# An antibody Fv against a PIN domain protein

Target, a PIN domain-containing protein from a Candidatus Woesearchaeota archaeon: MNYFFDTYALIELIEGNEQYKKYFSETVITLRDNLAEMYYFLLKTYGEKKALFYCEKFSRIVVDFPLSAISKAMLFRYANKKKKLSYIDSFGYTYALEHDLAFVTGDRAFKGMKNVEIVR

Starting design: VH: EVQLVESGGGLVQPGGSLRLSCAASGYTSLDAPTNWVRQAPGKGLEWVGMILPGVRYTRYNQKFKDRFTISVDKSKNTLYLQMNSLRAEDTAVYYCARRAGSGDDAVFGYWGQGTLVTVSS VL: DIQMTQSPSSLSASVGDRVTITCRASKTIFDFLAWYQQKPGKAPKLLIYSASKLHSGVPSRFSGSGSGTDFTLTISSLQPEDFATYYCQQHFLIPETFGQGTKVEIK

Folding the sequences together gives this model.
């Protein structure tokens, strides 16, 4: 099973959340923007050393978000504007859906959506 | 110049509750990550949890499993540790601690003097 | 959780002695290790971070080395104010954990 980790999921994995243990043997990908968001959070919370360490480790699982995918992501965000989804989550989710990946998140705004695993 | 002062410690019965305070003074910001660390009498140091006060992000040592909650009152420049369902093994000096600057940011360069919590019948 | 084991648990030494304290992690922590000094009735004081980097204001007789799982704190020439308990701390994975401490006593 292939998984897409949003920023929340990356951080929970880093912090050793036991509920993420099942993903250790699985294929996980993310977007560059998720990695940037993770870096900023780690920088503020745990400092530059840890931010650099995990940015380097996770650079290998970053995939490109093609320009051709922008319209589908933004239409999704617009159709769900009441949920106040970020641009980054909209990119991540629609990428995951397009590639038949499970979108792993802690954001309950995605509850009930296709291909979503909410893990807190 | 940075000063952290813990308060609110005392004697409490098992099963009771207590709220500790960590007040920051001098030239300091509540935006920095702040940690609670405890030390049982004659024992070593144990990390309790942390808060990033700007967004109220918290993480806890799972050992304390929902009994302890860290919060902030930004208007008072004060952090709190709410301790519930206290047990005899929770008897300790409780410190708040902050990182000293950039570099290795998970390390604690600033410590308060601690406040003693005694859980006893 | 990552267990941190210090050795020895205590030692006796004289002023001027070279003192070496070791710390072992149960899993690699790379160089995410700090050393603290604590005197009775006082809060811990940061000495070393990133395994080997001296915190501001700490005397140069203190040094740290190691990476991975094995770490060493060295005091090159023990001074009267160095009689204290020393703790290592890993901050690679939460919960952050401390060694059990090494008490350095006057001989």
């Amino acid at each position: 099973m292939n998984y897409f980790f949003d920023t929340y999921a990356l951080i929970e994995l880093i912090e050793g959340n036991e509920q993420y243990k099942k993903y250790f043997s699985e294929t996980v990908i993310t977007l560059r923007d998720n990695l940037a968001e993770m870096y900023y959070f780690l920088l503020k919370t745990y400092g530059e050393k840890k931010a650099l360490f995990y940015c380097e480790k996770f650079s290998r699982i970053v995939v490109d978000f093609p320009l051709s995918a922008i319209s589908k992501a933004m239409l999704f965000r617009y159709a769900n504007k009441k949920k106040k989804l970020s641009y980054i989550d909209s990119f991540g989710y629609t990428y995951a859906l397009e590639h038949d990946l499970a979108f792993v998140t802690g954001d309950r705004a995605f509850k009930g959506m296709k291909n979503v695993e909410i893990v807190r | 110049e940075v000063q952290l002062v813990e308060s609110g410690g005392g004697l409490v019965q098992p099963g009771g509750s207590l709220r500790l305070s960590c007040a920051a003074s001098g030239y300091t910001s509540l935006d920095a990550p702040t940690n609670w660390v405890r030390q049982a009498p004659g024992k070593g140091l144990e990390w309790v949890g942390m808060i990033l006060p700007g967004v109220r992000y918290t993480r806890y040592n799972q050992k304390f499993k929902d009994r302890f909650t860290i919060s902030v009152d930004k208007s008072k420049n004060t952090l709190y540790l709410q301790m519930n369902s206290l047990r005899a093994e929770d008897t300790a000096v409780y410190y708040c601690a902050r990182r000293a600057g950039s570099g290795d940011d998970a390390v604690f360069g600033y410590w308060g003097q601690g406040t003693l919590v005694t859980v006893s019948s | 959780d990552i267990q941190m084991t210090q050795s020895p648990s205590s030692l006796s030494a004289s002023v001027g002695d070279r003192v070496t304290i070791t710390c072992r992690a149960s899993k690699t922590i790379f160089d995410f290790l700090a050393w603290y000094q604590q005197k009775p009735g006082k809060a811990p004081k940061l000495l070393i971070y990133s395994a080997s980097k001296l915190h501001s204001g700490v005397p140069s007789r203190f040094s740290g080395s190691g990476s991975g799982t094995d770490f060493t704190l060295t005091i090159s020439s023990l001074q009267p104010e160095d009689f204290a308990t020393y703790y290592c701390q890993q901050h690679f994975l939460i919960p952050e954990t401390f060694g059990q401490g090494t008490k350095v006593e006057i001989k």

The site was mostly helical, with one patch around Glu15 and a longer stretch from Phe41 to Lys57 that was rich in lysines and aromatic rings. Binder residues are marked VH or VL, and unmarked residues belong to the target. Numbering is sequential along each chain, not by an antibody scheme. All structures and binding outcomes here were computed, and none was measured.

## CDR-H2 and the surface around Thr45

Round 1 combined VH L52F, VH Y57Q and VL I94M. VH Leu52 had rested on Lys44 and Thr45, VH Tyr57 had hydrogen-bonded to Glu15 and lain against Phe41 and Thr45, and VL Ile94 had touched Glu15. The result was a large predicted loss. The variant could not be placed reliably, so the cause stayed unclear.

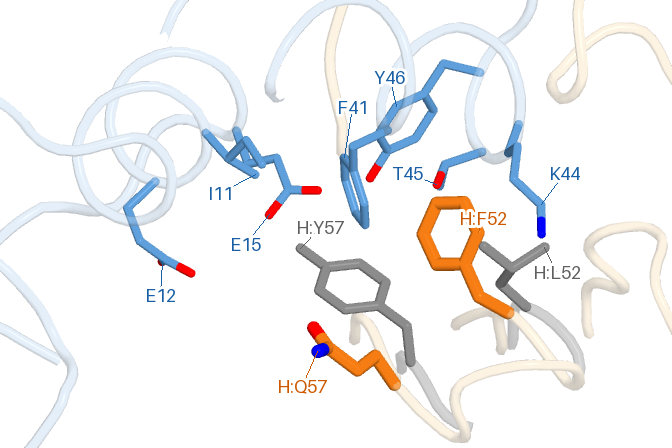
VH Y57Q and L52F overlaid on the earlier pose near Glu15, Phe41, Lys44 and Thr45, with old side chains gray, new ones orange and target residues blue. Here and below, any dashes link polar atoms that lie close in one sampled model; the description keeps to bonds found in a majority of the models.

Round 2 tried VH Y57R, VL F32Q and VL F92L. Besides VH Tyr57, this replaced VL Phe32, which lay against Lys49, Lys50 and Phe53, and VL Phe92, which met Phe53 and Tyr54 and bonded to Lys50 through its backbone. Predicted binding fell steeply. No dependable pose emerged, perhaps because so much aromatic surface went at once.

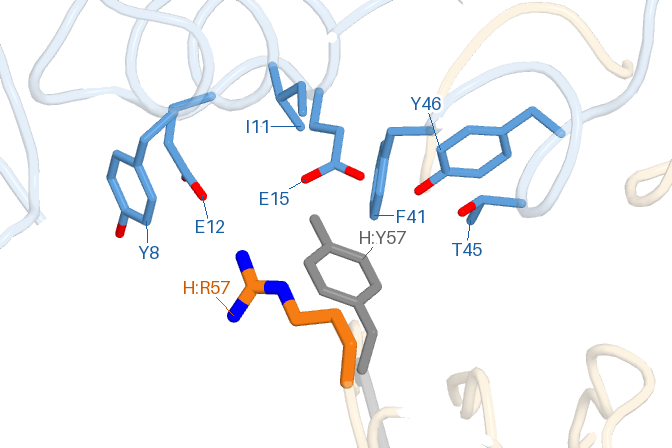
VH Y57R overlaid on the earlier pose near Glu15, Phe41 and Thr45.

Round 3 made VH M50L, R59Y and A106Y. VH Met50 had contacted Thr45, VH Arg59 had formed salt bridges with Glu12 and Glu15, and VH Ala106 had grazed Tyr46. A predicted loss followed, and the starting design stayed ahead. The pose was uncertain, but removing a positive charge beside the glutamates may have contributed.

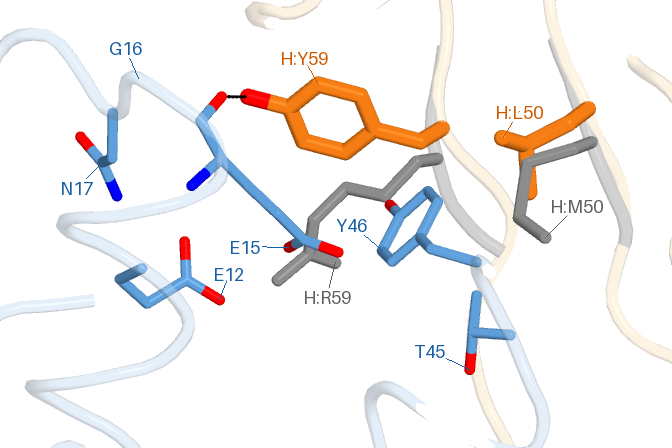
VH R59Y and M50L near Glu12, Glu15, Thr45 and Tyr46.

Round 4 changed only VH V55E, where the valine had made no lasting contact. It produced a large predicted gain and became the best design so far. VH Glu55 formed a salt bridge with Lys44. The likely benefit was that a longer, acidic side chain could pair with a charge that valine had left unused.

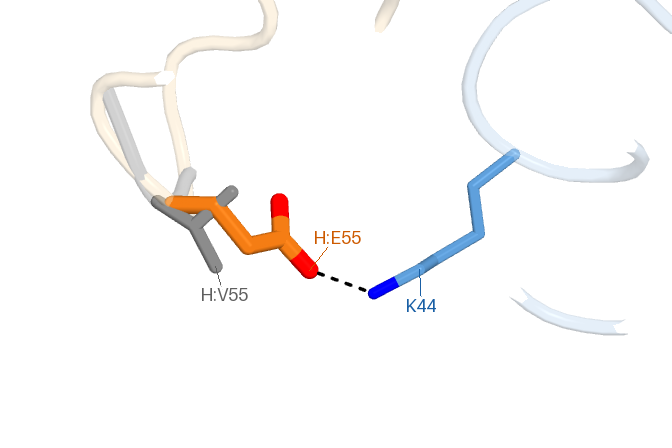
VH V55E beside Lys44.

Round 5 tested VH L52H alone, replacing a leucine that now leaned on Lys44. This brought a predicted loss and was dropped. Histidine still touched Lys44, so the contacts did not explain the decline. Leucine's shape and nonpolar character may suit the hydrocarbon part of that lysine better.

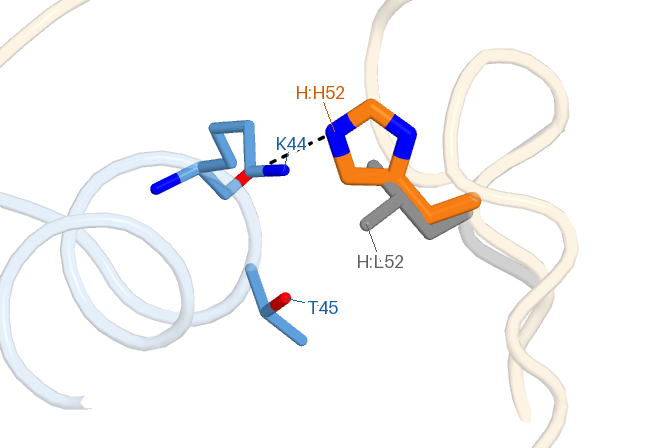
VH L52H beside Lys44 and Thr45.

## The light chain along Lys49 to Tyr54

Round 6 introduced VH A106D, VL F92D and VL L93E. VH Ala106 had shared a backbone hydrogen bond with Tyr46, VL Phe92 had covered Phe53 and Tyr54, and VL Leu93 had touched Glu15. The set gave a predicted gain and was carried forward.

VH Asp106 lay against Tyr46, and VL Glu93 against Glu15 and Gly16. VL Asp92 kept the backbone bond to Lys50 and hydrogen-bonded to Tyr54. VL Phe32 also reached Tyr54, while VL Ile94 gained a backbone bond with Glu15. The added hydrogen bonds, and extra negative charge near a lysine-rich helix, may have helped, though no mutation could be credited alone.

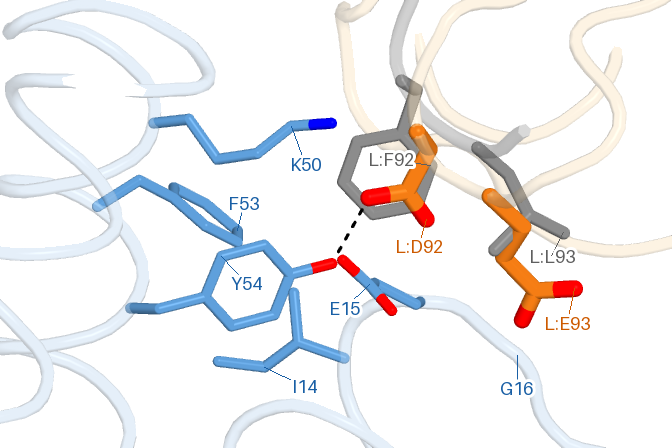
VL F92D and L93E near Glu15, Gly16, Lys50, Phe53 and Tyr54.

Round 7 brought in VH M50F, VH D104E and VL F32W. VH Met50 had only brushed Thr45, and VH Asp104 had skirted Gly47 to Lys49, whereas VL Phe32 had sat against Lys49, Lys50, Phe53 and Tyr54. The model returned a predicted loss.

VH Phe50 reached Thr45 and Tyr46, but VH Glu104 held no contact and VL Trp32 missed Tyr54. The bonds from the VL Asp31 backbone to Lys49 and from VL Asp92 to Tyr54 also disappeared. The larger ring at VL 32 may have disturbed its neighbours.

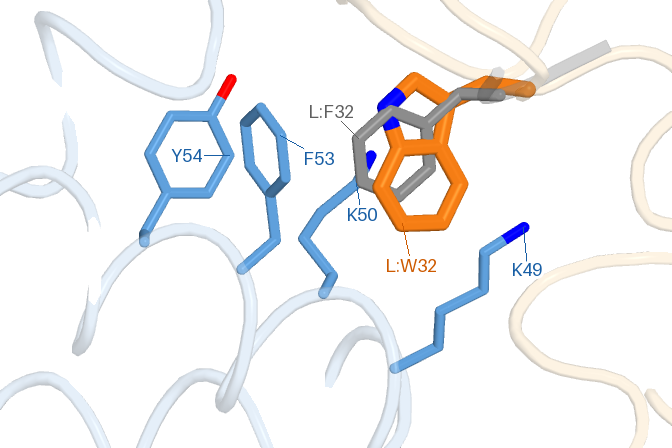
VL F32W near Lys49, Lys50, Phe53 and Tyr54.

Round 8 made VH L52I, VH D105N and VL F32M. VH Leu52 had touched Lys44 and Thr45, VH Asp105 had a salt bridge with Lys49, and VL Phe32 held the contacts just described. These modest substitutions caused a large predicted loss. Without a trustworthy pose, the missing charge and missing ring near Lys49 remained only suspects.

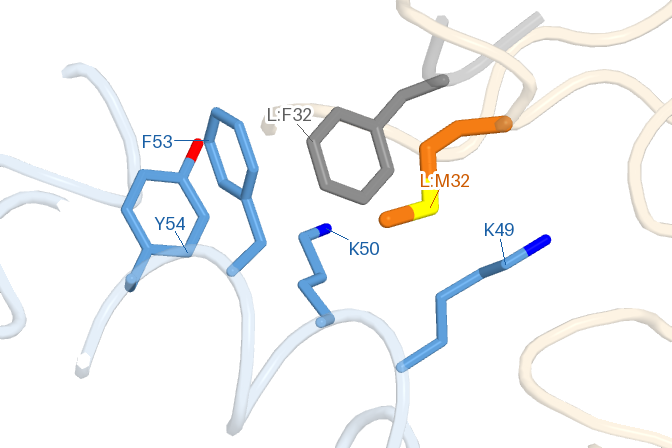
VL F32M near Lys49, Lys50, Phe53 and Tyr54.

## CDR-H3 and CDR-L3 around Tyr46 and Glu15

Round 9 combined VH Y57H, VH D104S and VL I94L. VH Tyr57 had spanned Glu15, Phe41 and Thr45, VH Asp104 had skimmed Gly47 to Lys49, and VL Ile94 had met Glu15 through packing and a backbone bond. A predicted gain made this the best design so far.

VH His57 had no stable contact, VH Ser104 grazed Tyr46 and Gly47, and VL Leu94 kept both links to Glu15. Elsewhere, VH Met50 and VH Arg99 settled against Tyr46, the arginine also bonding to its backbone. That grip may have outweighed the lost contacts, which included VH Leu52 with Lys44, VH Arg59 with Glu12 and VH Asp106 with Tyr46.

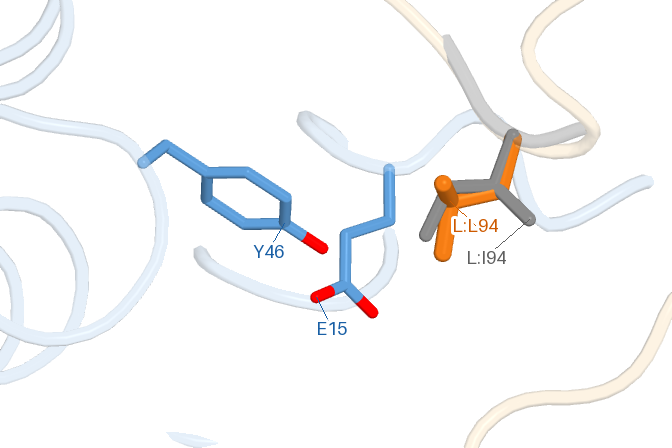
VL I94L near Glu15 and Tyr46.

Round 10 tried VH A32W, VH R99L and VL E93S. VH Ala32 had no regular partner, VH Arg99 had held Tyr46, and VL Glu93 had lain on Glu15 and Gly16. The predicted loss was large. VH Trp32 found no partner either, while VH Leu99 and VL Ser93 made only glancing contact. VH Met50 left Tyr46, and VH Gly103 lost its backbone bond with Leu43. Leucine lacks arginine's reach and side-chain hydrogen-bond donors, which could explain part of this.

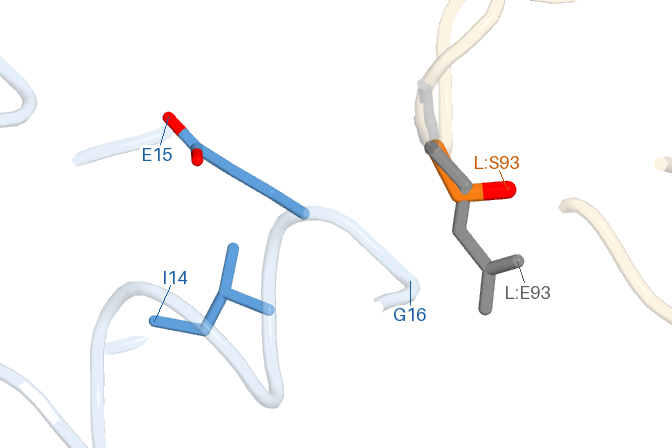
VL E93S near Ile14, Glu15 and Gly16.

Round 11 made the lone mutation VH G101A, at a glycine with no persistent target contact. Predicted binding was essentially unchanged, and the glycine was kept. Alanine also stayed clear of the target, although VH Ser102 gained a hydrogen bond to the Lys44 backbone. The loop apparently had room for a methyl group here.

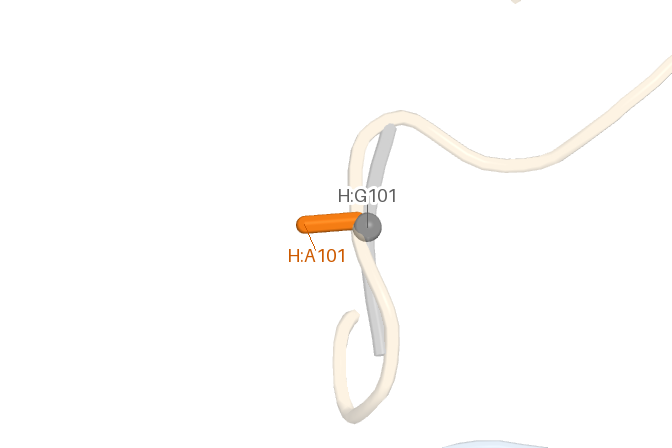
VH G101A, with no target residue close enough to draw.

Round 12 introduced VH S102Y, VH G103I and VL L94K. VH Ser102 had brushed Leu43 and Lys44, VH Gly103 had backbone bonds with Leu43 and Glu48, and VL Leu94 had held Glu15. Together they led to a large predicted loss.

VL Lys94 kept Glu15 and reached Tyr46, but VH Tyr102 found no partner and VH Ile103 lost both backbone bonds. VH Met50 slipped off Tyr46, and VH Arg99 lost its bond there. A branched side chain may have prevented the close backbone approach that glycine allowed.

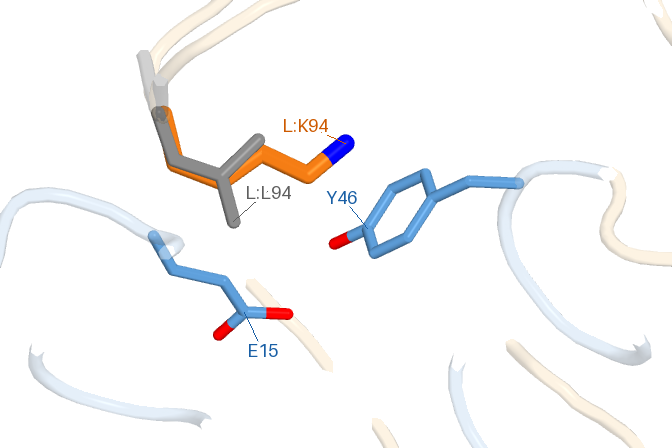
VL L94K near Glu15 and Tyr46.

Round 13 tested VH R99Y, VL F30M and VL L94Y, replacing side chains that had contacted Tyr46, Phe53 and Glu15, respectively. Here the predicted loss was substantial.

The pose shifted. VL Met30 still met Phe53, and VL Tyr94 hydrogen-bonded to Tyr46 but lost the backbone bond with Glu15. VH Tyr99 only grazed Thr45, and VH Gly103 lost both its bonds. New contacts from VH His57 and VH Asp106 apparently could not make up for those anchors.

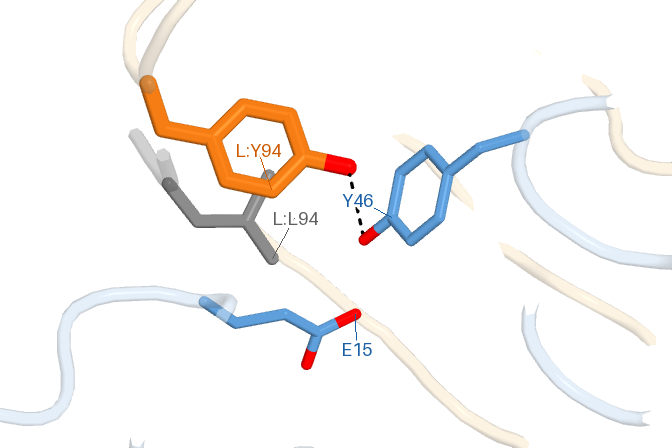
VL L94Y near Glu15 and Tyr46.

Round 14 made VH S102T, VH D105A and VL L94W. VH Ser102 had lightly touched Leu43 and Lys44, VH Asp105 had bonded to the backbone of Glu48 and Lys49, and VL Leu94 had rested on Glu15. Another large predicted loss resulted. No reliable pose was found, though alanine cannot supply aspartate's side-chain hydrogen bonds, and tryptophan may have been too bulky.

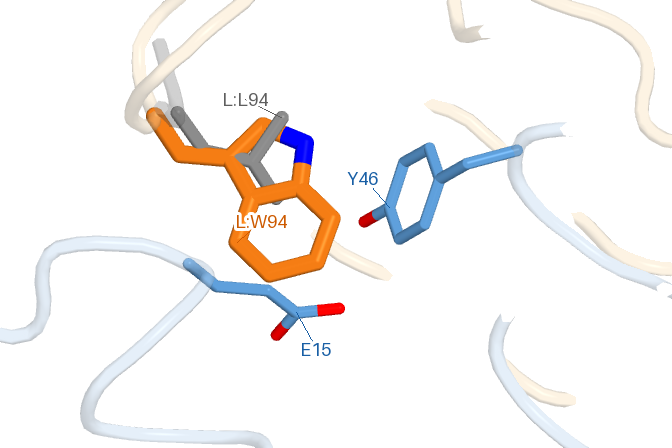
VL L94W overlaid on the earlier pose near Glu15 and Tyr46.

## Charged contacts at Lys49 and Glu15

Round 15 combined VH R99L, VL F30Y and VL D31T. VH Arg99 had gripped Tyr46, VL Phe30 had lain against Phe53, and VL Asp31 had formed a salt bridge with Lys49. The model gave a large predicted loss. The placement was uncertain, but giving up both the arginine's hydrogen bond and the salt bridge was a plausible cause.

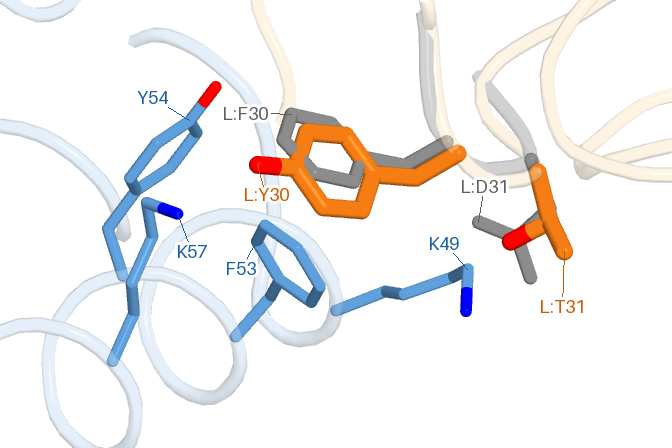
VL F30Y and D31T overlaid on the earlier pose near Lys49 and Phe53.

Round 16 tried VH R59K, S102E and S104M. VH Arg59 had packed and formed a salt bridge with Glu15, while the serines had brushed Leu43, Lys44, Tyr46 and Gly47 between them. The outcome was a predicted loss.

VH Lys59 paired with both Glu12 and Glu15, VH Glu102 found no partner, and VH Met104 remained peripheral. VH Arg99 moved from Tyr46 to the Lys44 backbone, and VH Gly103 lost its bond with Leu43. That rearrangement of CDR-H3 probably cost more than the added salt bridge returned.

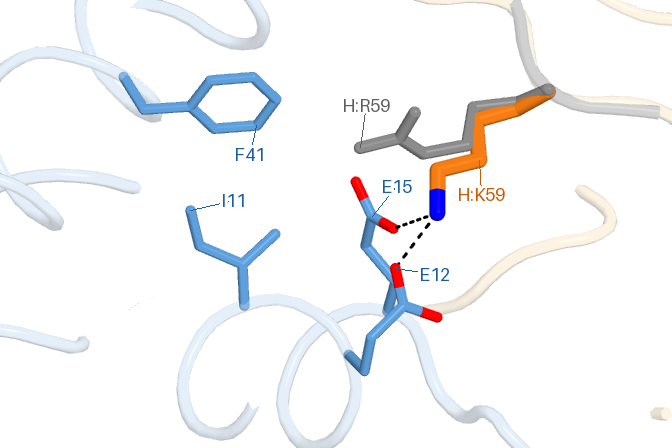
VH R59K near Glu12, Glu15 and Phe41.

## The design and its target

The best design overall came from round 9. It carried VH V55E, Y57H, D104S and A106D with VL F92D, L93E and I94L, and showed a large predicted gain over the start, with a confidently modelled interface.

Final design: VH: EVQLVESGGGLVQPGGSLRLSCAASGYTSLDAPTNWVRQAPGKGLEWVGMILPGERHTRYNQKFKDRFTISVDKSKNTLYLQMNSLRAEDTAVYYCARRAGSGSDDVFGYWGQGTLVTVSS VL: DIQMTQSPSSLSASVGDRVTITCRASKTIFDFLAWYQQKPGKAPKLLIYSASKLHSGVPSRFSGSGSGTDFTLTISSLQPEDFATYYCQQHDELPETFGQGTKVEIK

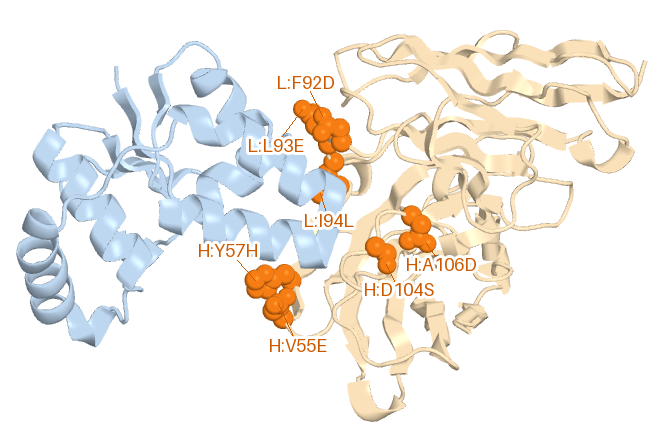
The final complex, with the target pale blue, the binder pale orange and side chains that differ from the start as orange spheres.

The predictions favored acidic partners for the target's lysines. VH Glu55 near Lys44 was the only gain traced to one mutation, although its salt bridge was not among the final model's main contacts. VL Asp31 paired with Lys49, and VH Asp105 bonded to the backbone there. Glu15 was best served by VH Arg59 and a medium-sized aliphatic residue at VL 94.

Around Thr45 and Tyr46, the models favored VH Leu52, Met50 and Arg99, with VH Gly103 close against the backbone of Leu43 and Glu48. Phe53 took phenylalanines at VL 30 and 32, while Tyr54 accepted a hydrogen bond from VL Asp92.

The predictions argued against histidine at VH 52. With less certainty, since these mutations came in groups, they also disfavored replacing VH Arg99 or VL Phe32, neutralizing the acids near Lys49, and adding bulk at VH 102 to 104 or VL 94. New contacts did not bring a predicted gain when the hold on Tyr46 and the neighbouring backbone was lost.